Substitutions in an antibody Fv modelled against ubiquitin-40S ribosomal protein S31

The starting design was an antibody Fv set against a mostly helical face of ubiquitin-40S ribosomal protein S31 from Anaeramoeba flamelloides. All structures and effects described here are unverified predictions from a structural model, not measurements.

Target sequence, possibly one domain of the protein: MKIYIITERARTITLEVADSTEIMHIKLQIMINEGTPIELQKIVFNEEELEENRTLKSYNIVNESTLYLFRLERQVGEADMTDERKVFETFENL

Starting design: VH: QVQLQQSGPELVRPGVSVKISCKGSGYTLKYELTHWVKQSHAESLEWIGVILDDDGLSNYNQKFKDKATMTVDISSSTAYLELARLTSEDSAIYYCARRLYGTNTLAYWGQGTLVTVSS VL: DIVMTQTPKFLLVSAGDKVTITCKASQSIDDDLTWYQQKPGQSPKLLIYYASTRYAGVPDRFTGSGYGTDFTFTISTVQAEDLAVYFCQQTYDLPLTFGGGTKVEIK

Folding the sequences together gives this model.
């Protein structure tokens, strides 16, 4: 399905996605498209800020839906932290 | 600890292609980004692009879009950079890199792959 | 594209001297400015990100400051092992762009 992301610079980004796509993947697509770091992205649909670990389906986002992107101000020092969005895989080849 | 191991140096003739590999180890992200950077000389770093996966989720510096092709093999945690129709201007060190959490800052760098195009 | 103008291109200094390097962006990049060190034969190393935040393990003699378009990197008391090329990079927008580098040599 197709969704539209409207940025603060009045640009429209068109993304091809599935209803099972997580908000995190949407943020990554936006980062690749315009370079905004995912931690600085606030995505809004129907006046609700979207949480990264939820799917488009869980917000009732459908084909041709419009989402809004805002750039947040960052907190100093947070970039040193371990990425808590990582999928932890404990492979020990011992 | 994220570690990036690149393929060895390449000495090639003009007009051929070369494919550089970058193998990652350490934590596996569900969505991993790999950046590529060219160093033509000691004081010249150029960003080539970034790739998420082979599903076409990539962004190329316009300067390199007709020169470079980035691909990823997720099952082996290996990213690739292919350089086409090589000339002497493509002689450089090529780096893969990964970002620091929350930034576009490149915190983790491969050791570099020297490409030399003989004239 | 955001152009990064880095000055000076070259510094020859004595151990113990203060080194100051500047970067100017062609548009505001907030504090999305990174400083790298590249010693001879090595890959670039991250020193400072977000203009002023030292990366883990980076000695206190390395500092950065600035916001908007004008950024400064300082080595308060340069040491022999600081012989390197230093680069700024804007991390605000794609394509990512680097300054032209500053080669620091120690007498």
């Amino acid at each position: 399905m197709k969704i539209y992301i409207i940025t603060e610079r009045a640009r429209t980004i068109t993304l091809e996605v599935a209803d099972s796509t997580e908000i995190m993947h949407i943020k990554l697509q936006i980062m690749i498209n315009e370079g905004t770091p995912i931690e600085l992205q606030k995505i809004v649909f129907n006046e609700e800020e979207l949480e990264e670990n939820r799917t488009l389906k869980s917000y009732n986002i459908v084909n041709e839906s419009t989402l809004y992107l805002f750039r947040l101000e960052r907190q100093v020092g947070e970039a040193d932290m371990t990425d808590e969005r990582k999928v932890f895989e404990t492979f020990e080849n011992l | 600890q994220v570690q990036l191991q690149q393929s060895g140096p390449e000495l090639v003739r003009p007009g051929v292609s070369v494919k550089i590999s970058c193998k990652g180890s350490g934590y596996t992200l569900k969505y991993e980004l790999t950046h590529w950077v060219k160093q033509s000389h000691a004081e010249s770093l150029e960003w080539i692009g970034v790739i998420l996966d082979d599903d076409g989720l990539s962004n190329y510096n316009q300067k390199f879009k007709d020169k470079a092709t980035m691909t990823v093999d997720i099952s082996s945690s290996t990213a690739y950079l292919e350089l086409a129709r090589l000339t002497s201007e493509d002689s450089a060190i090529y780096y893969c890199a990964r970002r620091l959490y929350g930034t576009n800052t490149l915190a983790y760098w491969g050791q570099g792959t020297l490409v030399t195009v003989s004239s | 594209d955001i152009v990064m103008t880095q000055t000076p291109k070259f510094l020859l200094v004595s151990a113990g001297d203060k080194v100051t390097i500047t970067c100017k962006a062609s548009q505001s990049i907030d504090d999305d400015l990174t400083w790298y060190q590249q010693k001879p034969g090595q890959s670039p190393k991250l020193l400072i990100y977000y203009a002023s935040t030292r990366y883990a393990g980076v000695p206190d003699r390395f500092t950065g400051s600035g916001y908007g378009t004008d950024f400064t990197f300082t080595i308060s008391t340069v040491q022999a092992e600081d012989l390197a090329v230093y680069f700024c990079q804007q991390t605000y927008d794609l394509p990512l762009t680097f300054g032209g580098g500053t080669k620091v040599e120690i007498k």

Numbering runs sequentially along each chain, and residues without a heavy-chain or light-chain label belong to the target.

Heavy-chain Tyr31, Leu33 and Val50 covered a nonpolar helical patch made of Met24, Leu28, Met31 and Ile32. Heavy-chain CDR3 reached Gly35 and Glu39, while light-chain Asp31, Asp32 and Asp93 paired with Arg74, Arg71 and Arg9, respectively. This design served as the first lead.

The first variant combined light-chain D32G and L94D. The original aspartate formed a salt bridge with Arg71, and the leucine lay against Glu34 and Gly35. The pair was predicted to be harmful. The glycine held no steady contact, the new aspartate only grazed the target, and the Fv shifted, losing its Arg9 salt bridge. Removing a charge pair while placing an acid near Glu34 may explain the decline.

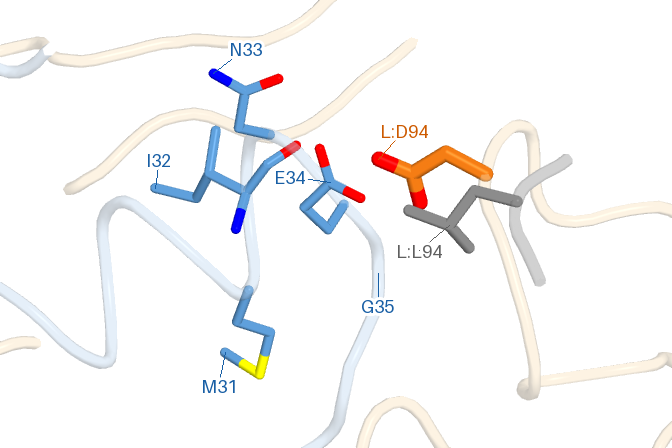
Light-chain L94D near target Met31 through Gly35, with the old side chain gray, the new one orange and target residues blue. Here and below, any dashes link polar atoms that lie close in one sampled model; only those that persist from model to model count as bonds in the text.

Heavy-chain N59H was tried with light-chain R54W. The asparagine touched Ile32 and hydrogen-bonded to its backbone, while the arginine had no steady partner. By the model, this variant was less likely to bind. Histidine kept the Ile32 interactions and tryptophan found no partner, so local contacts explained little. The Fv did move, however, separating heavy-chain Arg99 and Tyr101 from Glu39.

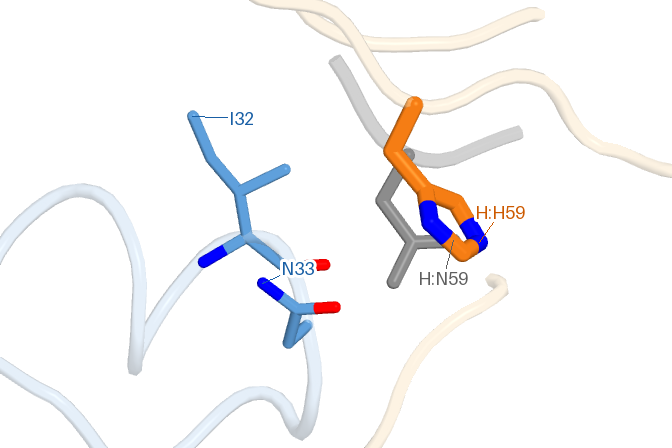
Heavy-chain N59H beside target Ile32 and Asn33.

Heavy-chain S58W and light-chain D31W replaced a serine that skimmed Ile32 and the aspartate paired with Arg74. The prediction was that they were harmful. The heavy-chain tryptophan still only skimmed Ile32, and the light-chain one rested on Arg74 without offsetting its charge. The Fv settled differently, and new hydrogen bonds apparently failed to repay the lost salt bridges to Arg74 and Glu39.

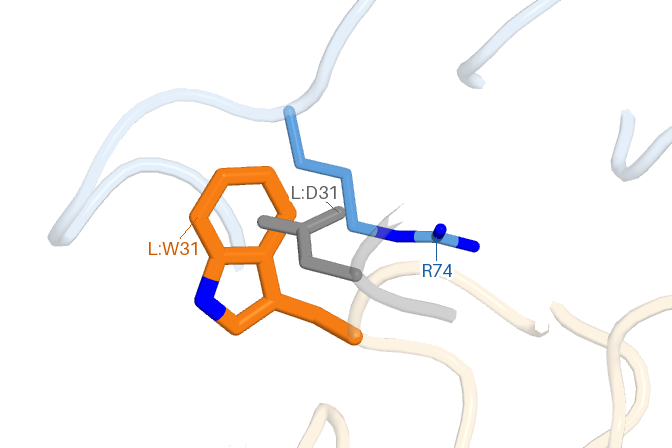
Light-chain D31W beside target Arg74.

Next came heavy-chain R99S with light-chain Y49W. The arginine touched Met31 and formed a salt bridge with Glu39, and the framework tyrosine brushed Ala79 and Asp80. The combination was predicted to be harmless but no improvement, so the lead stayed. Neither new residue kept a steady contact. In the shifted complex, light-chain Asp30 paired with Arg71, light-chain Tyr50 hydrogen-bonded to Glu39, and heavy-chain Gly102 bonded to the Ile38 backbone, which may have compensated.

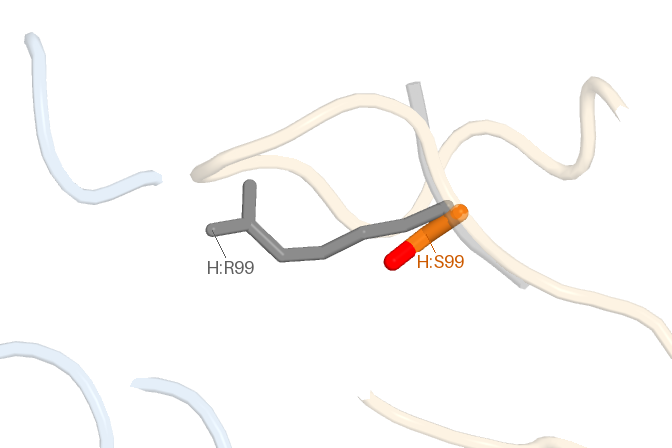
Heavy-chain R99S, with the old binder laid onto the new pose and no target residue close enough to draw.

Heavy-chain Y31G and L33I altered the tyrosine covering Met24 and Leu28 and the leucine covering Met31 and Ile32. The resulting Fv was less likely to bind, by the model. Glycine hardly reached Leu28, isoleucine kept only Met31, and the Glu39 salt bridge broke as the Fv moved. Reduced cover of the nonpolar patch was a plausible cause.

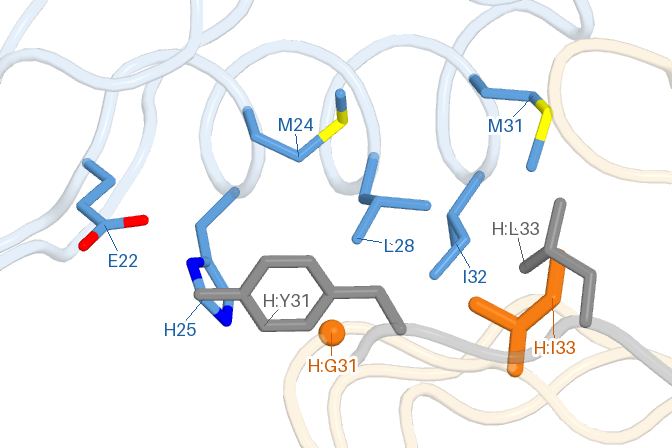
Heavy-chain L33I and Y31G near target Met24, Leu28, Met31 and Ile32.

In heavy-chain L29P and N104Q, the outgoing leucine touched Lys86 and the asparagine hydrogen-bonded to the Gly35 backbone. Together they were predicted to be helpful, and both entered the current lead. With the Fv repositioned, proline lay against Arg85, while glutamine kept the hydrogen bond and also nestled against Gly35. The longer amide may have fitted better, or proline may have stiffened its loop; neither was tested alone.

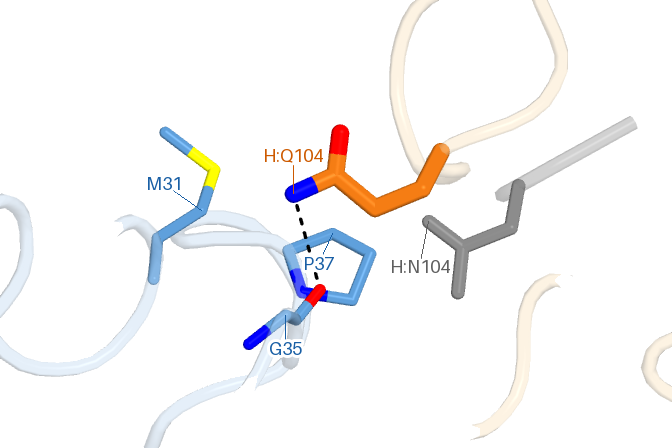
Heavy-chain N104Q near target Met31, Gly35 and Pro37.

Heavy-chain G102S and light-chain D31E changed a glycine whose backbone bonded to Glu39 and the aspartate facing Arg74. Against the new lead, they were predicted to be very harmful. Glutamate preserved the salt bridge, and serine engaged Ile38, Glu39 and Asp83. However, the Fv shifted, and heavy-chain Leu33, Leu52 and Leu57 lost Met31, Leu28 and Ile32, respectively. The added polar contacts seem to have been a poor trade for that packing.

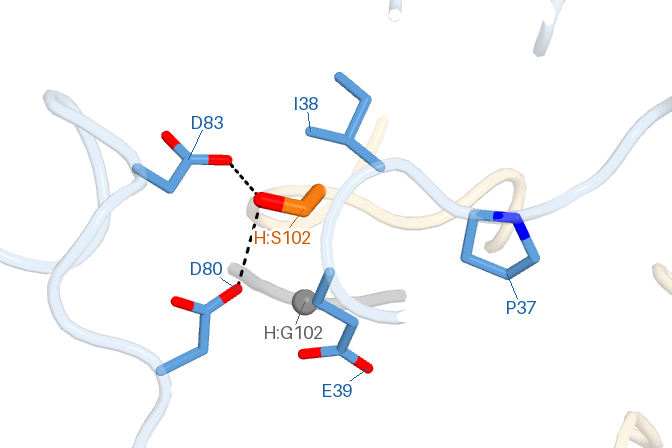
Heavy-chain G102S among target Pro37, Ile38, Glu39, Asp80 and Asp83.

In the current lead, light-chain Tyr49 hydrogen-bonded to the Glu78 backbone and light-chain Asp93 paired with Arg11. Substituting them with Y49L and D93S made binding less likely, by the model. Leucine had no steady contact, and serine merely brushed Glu34. The loss of the tyrosine hydroxyl, the negative charge or both probably mattered.

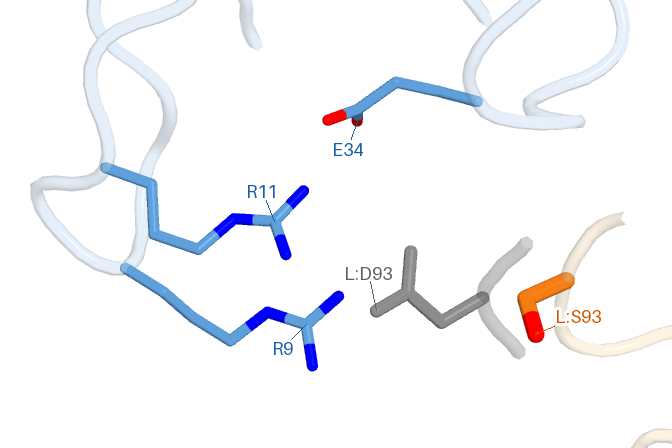
Light-chain D93S near target Arg9, Arg11 and Glu34.

Heavy-chain R99L and Q104D removed the arginine paired with Glu39 and the glutamine bonded to Gly35. The predicted effect was strongly harmful. Leucine met Met31 and aspartate met Pro37, but neither kept the earlier polar interaction, and the displaced heavy-chain Gly102 lost Glu39 too. Since the arginine had been replaced before without net cost, the combined losses, or the added acid near Glu39, seemed a likelier explanation.

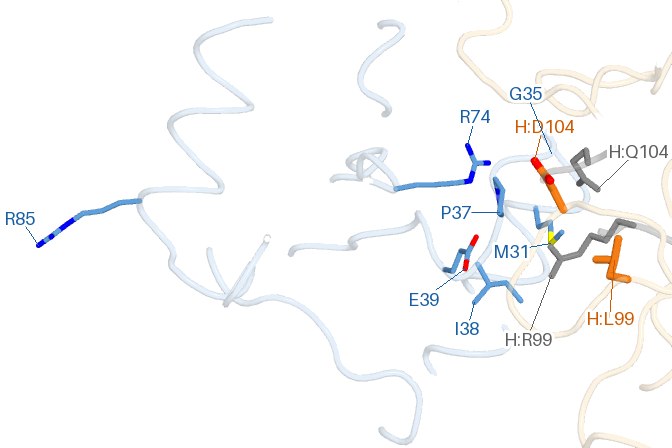
Heavy-chain R99L and Q104D near target Met31, Gly35, Pro37 and Glu39.

Light-chain Y49F and Y92H replaced the tyrosine bonded to Glu78 and another that lay along Arg9 and bonded to it through its backbone. This variant was predicted to be harmful. Phenylalanine, lacking the hydroxyl, just grazed Ala79, and histidine made only glancing contact with Arg9 and Glu34. Gains in the heavy chain apparently did not offset those losses.

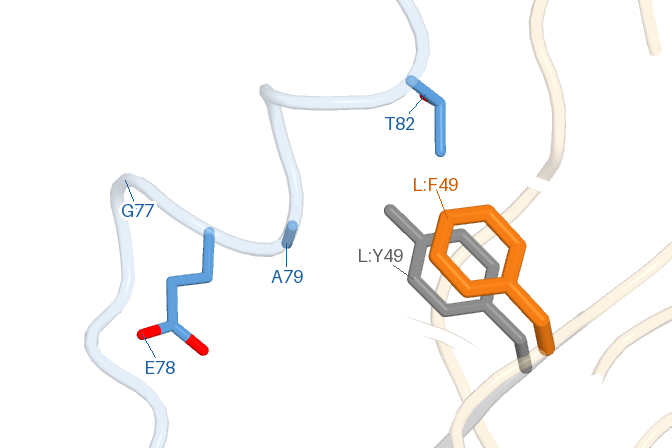
Light-chain Y49F near target Gly77, Glu78, Ala79 and Thr82.

Heavy-chain Y27F and Y31L exchanged tyrosines that touched Phe88 and the Met24 and Leu28 pair, respectively. By the model, the Fv became less likely to bind. In its altered position, phenylalanine had no steady partner and leucine reached only Leu28. An aliphatic side chain may have covered too little of the helix, although the lost Phe88 contact could also have contributed.

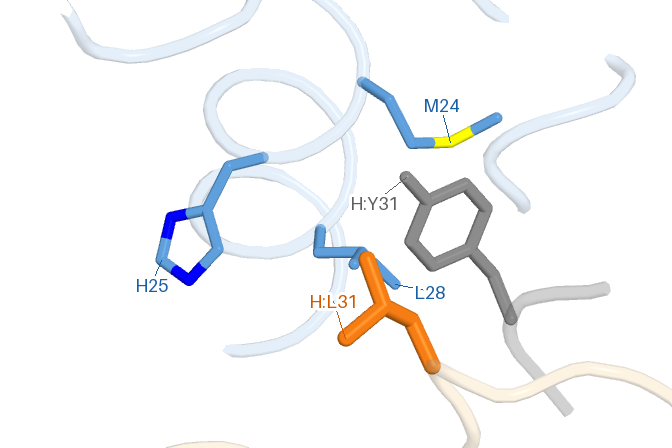
Heavy-chain Y31L near target Met24, His25 and Leu28.

Heavy-chain L52D and light-chain Y50Q replaced a leucine against Leu28 and a tyrosine against Arg74. The pair was predicted to be helpful and was carried forward. Aspartate still touched Leu28, whereas glutamine scarcely reached Arg74. As the Fv shifted, it released Phe88, heavy-chain Tyr31 and Asp55 engaged His25, and heavy-chain Leu57 met Leu28. The benefit may have come from this closer seating on the helix.

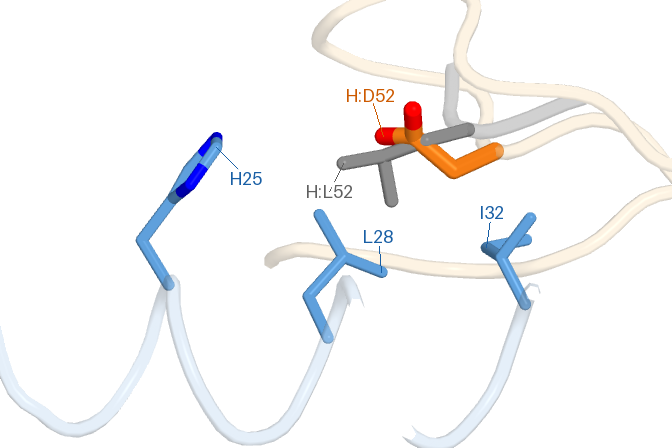
Heavy-chain L52D near target His25, Leu28 and Ile32.

Light-chain Q50Y and L94F then changed that loosely placed glutamine and the leucine beside Glu34 and Gly35. The variant was more likely to bind, by the model, and became the current lead. The restored tyrosine lay against Arg74 again, and phenylalanine added Ile32 to the leucine's contacts. Both rings plausibly buried more surface, though their contributions could not be separated.

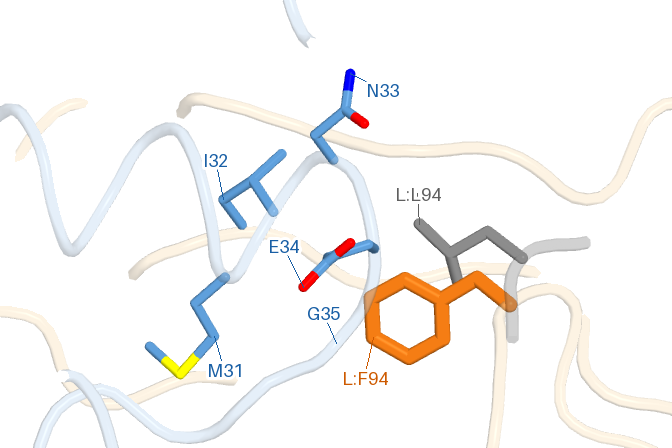
Light-chain L94F near target Met31 through Gly35.

Heavy-chain Y31W and T103H replaced a tyrosine now spanning Met24, His25, Leu28 and Ile38 and a threonine that brushed Pro37 and Glu39. They were predicted to be markedly harmful. Tryptophan kept only Met24 and Leu28, histidine grazed Pro37, and heavy-chain Asn59 lost a hydrogen bond to the Asn33 backbone. The larger ring may have matched the site less well than tyrosine.

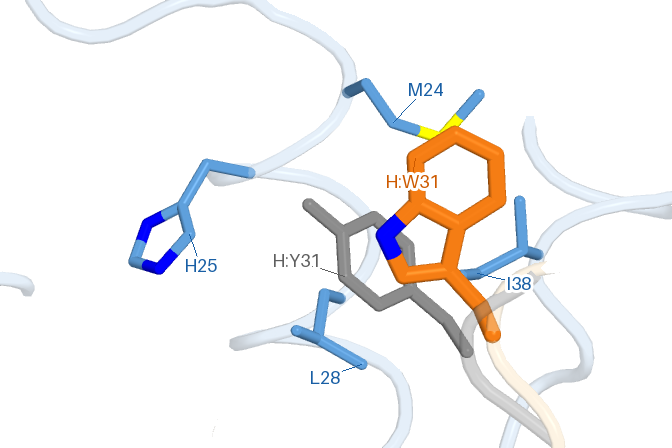
Heavy-chain Y31W near target Met24, His25, Leu28 and Ile38.

Heavy-chain Y31I and L33R changed the same tyrosine and the leucine resting on Met31. This Fv was far less likely to bind, by the model. It could not be placed reliably, so its contacts were unknown. Losing the ring while pushing a charge toward the nonpolar patch offered a possible explanation.

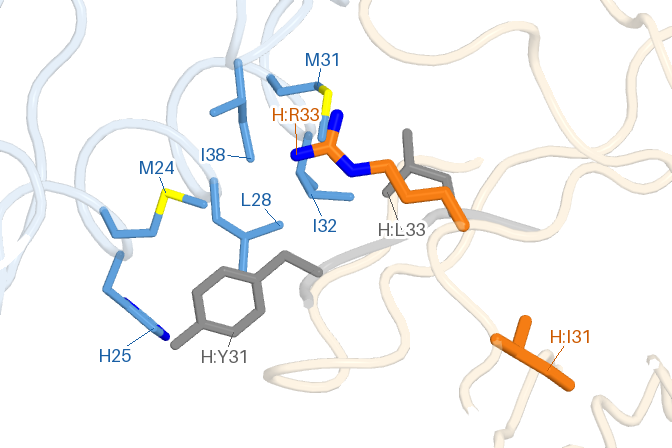
Heavy-chain Y31I and L33R near target Met24, Leu28, Met31 and Ile32, with the variant laid onto the earlier design's pose.

Heavy-chain R99Q and Q104T revisited the residues holding Glu39 and Gly35. The substitutions were predicted to be severely harmful. The new glutamine only skimmed Met31, and threonine leaned on it without keeping the Gly35 bond. The Fv moved and heavy-chain CDR2 lost contacts with His25 and Leu28, suggesting that the original pair helped position neighboring loops.

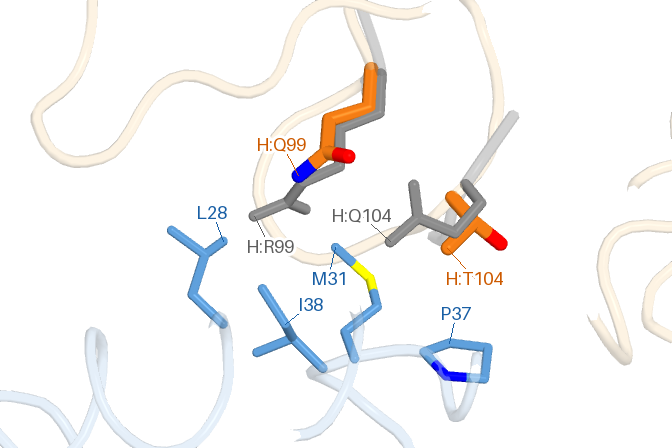
Heavy-chain Q104T and R99Q near target Leu28, Met31, Pro37 and Ile38, with the old binder laid onto the new pose.

Heavy-chain R99A and Y101P replaced the arginine paired with Glu39 and the tyrosine lying against it. By the model, binding became much less likely. Alanine had no steady contact, proline met Phe91, and the shifted heavy chain rearranged its contacts along the helix. Proline may have distorted the loop, compounding the loss of the side chains that held Glu39.

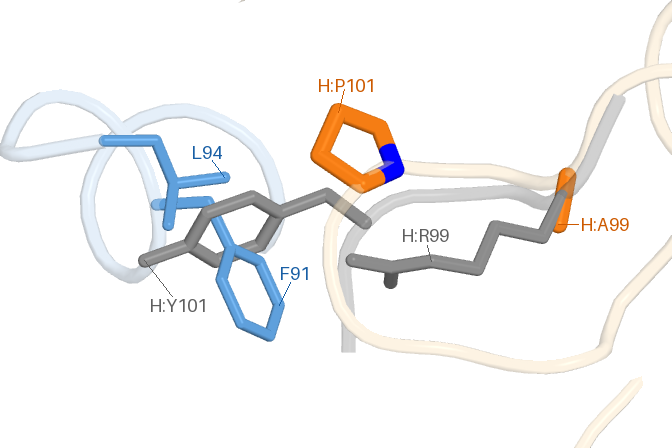
Heavy-chain Y101P and R99A with target Phe91 and Leu94, the old binder laid onto the new pose.

The best design overall was the lead reached with light-chain Q50Y and L94F. It differed from the start by heavy-chain L29P, L52D and N104Q and light-chain L94F. By the model, it was far more likely to bind than the starting design, and its interface was predicted with confidence.

Final design: VH: QVQLQQSGPELVRPGVSVKISCKGSGYTPKYELTHWVKQSHAESLEWIGVIDDDDGLSNYNQKFKDKATMTVDISSSTAYLELARLTSEDSAIYYCARRLYGTQTLAYWGQGTLVTVSS VL: DIVMTQTPKFLLVSAGDKVTITCKASQSIDDDLTWYQQKPGQSPKLLIYYASTRYAGVPDRFTGSGYGTDFTFTISTVQAEDLAVYFCQQTYDFPLTFGGGTKVEIK

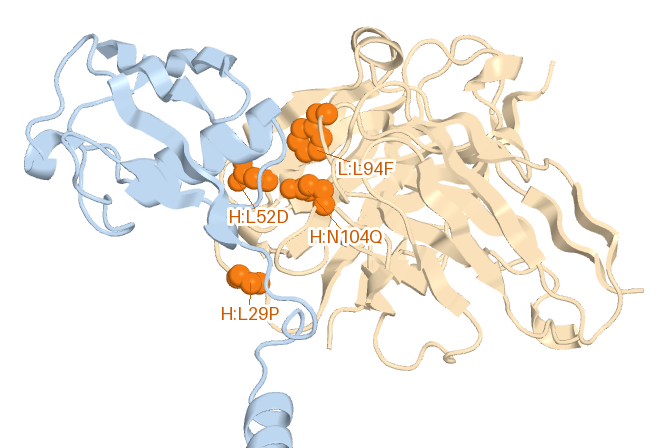
The whole final complex, with the target pale blue, the binder pale orange and side chains that differ from the start as orange spheres.

The predictions favored broad cover of the helix from Met24 to Ile32, using tyrosine at heavy-chain 31, leucines at heavy-chain 33 and 57, and phenylalanine at light-chain 94. Polar residues suited its edges: aspartates at heavy-chain 52 and 55 near Leu28 and His25, and amides at heavy-chain 59 and 104 for exposed target backbone. Around Glu39 they favored heavy-chain Arg99, Tyr101 and Gly102, although the arginine was dispensable in one variant. The target's arginines were best met by aspartates at light-chain 31, 32 and 93 and tyrosines at light-chain 50 and 92.

Because substitutions came in pairs, the cautions for single positions remained inferences. The predictions argued against replacing heavy-chain Tyr31, putting a charge at heavy-chain 33 or light-chain 94, stripping the light-chain acids, or gaining peripheral hydrogen bonds at the expense of packing on the helix.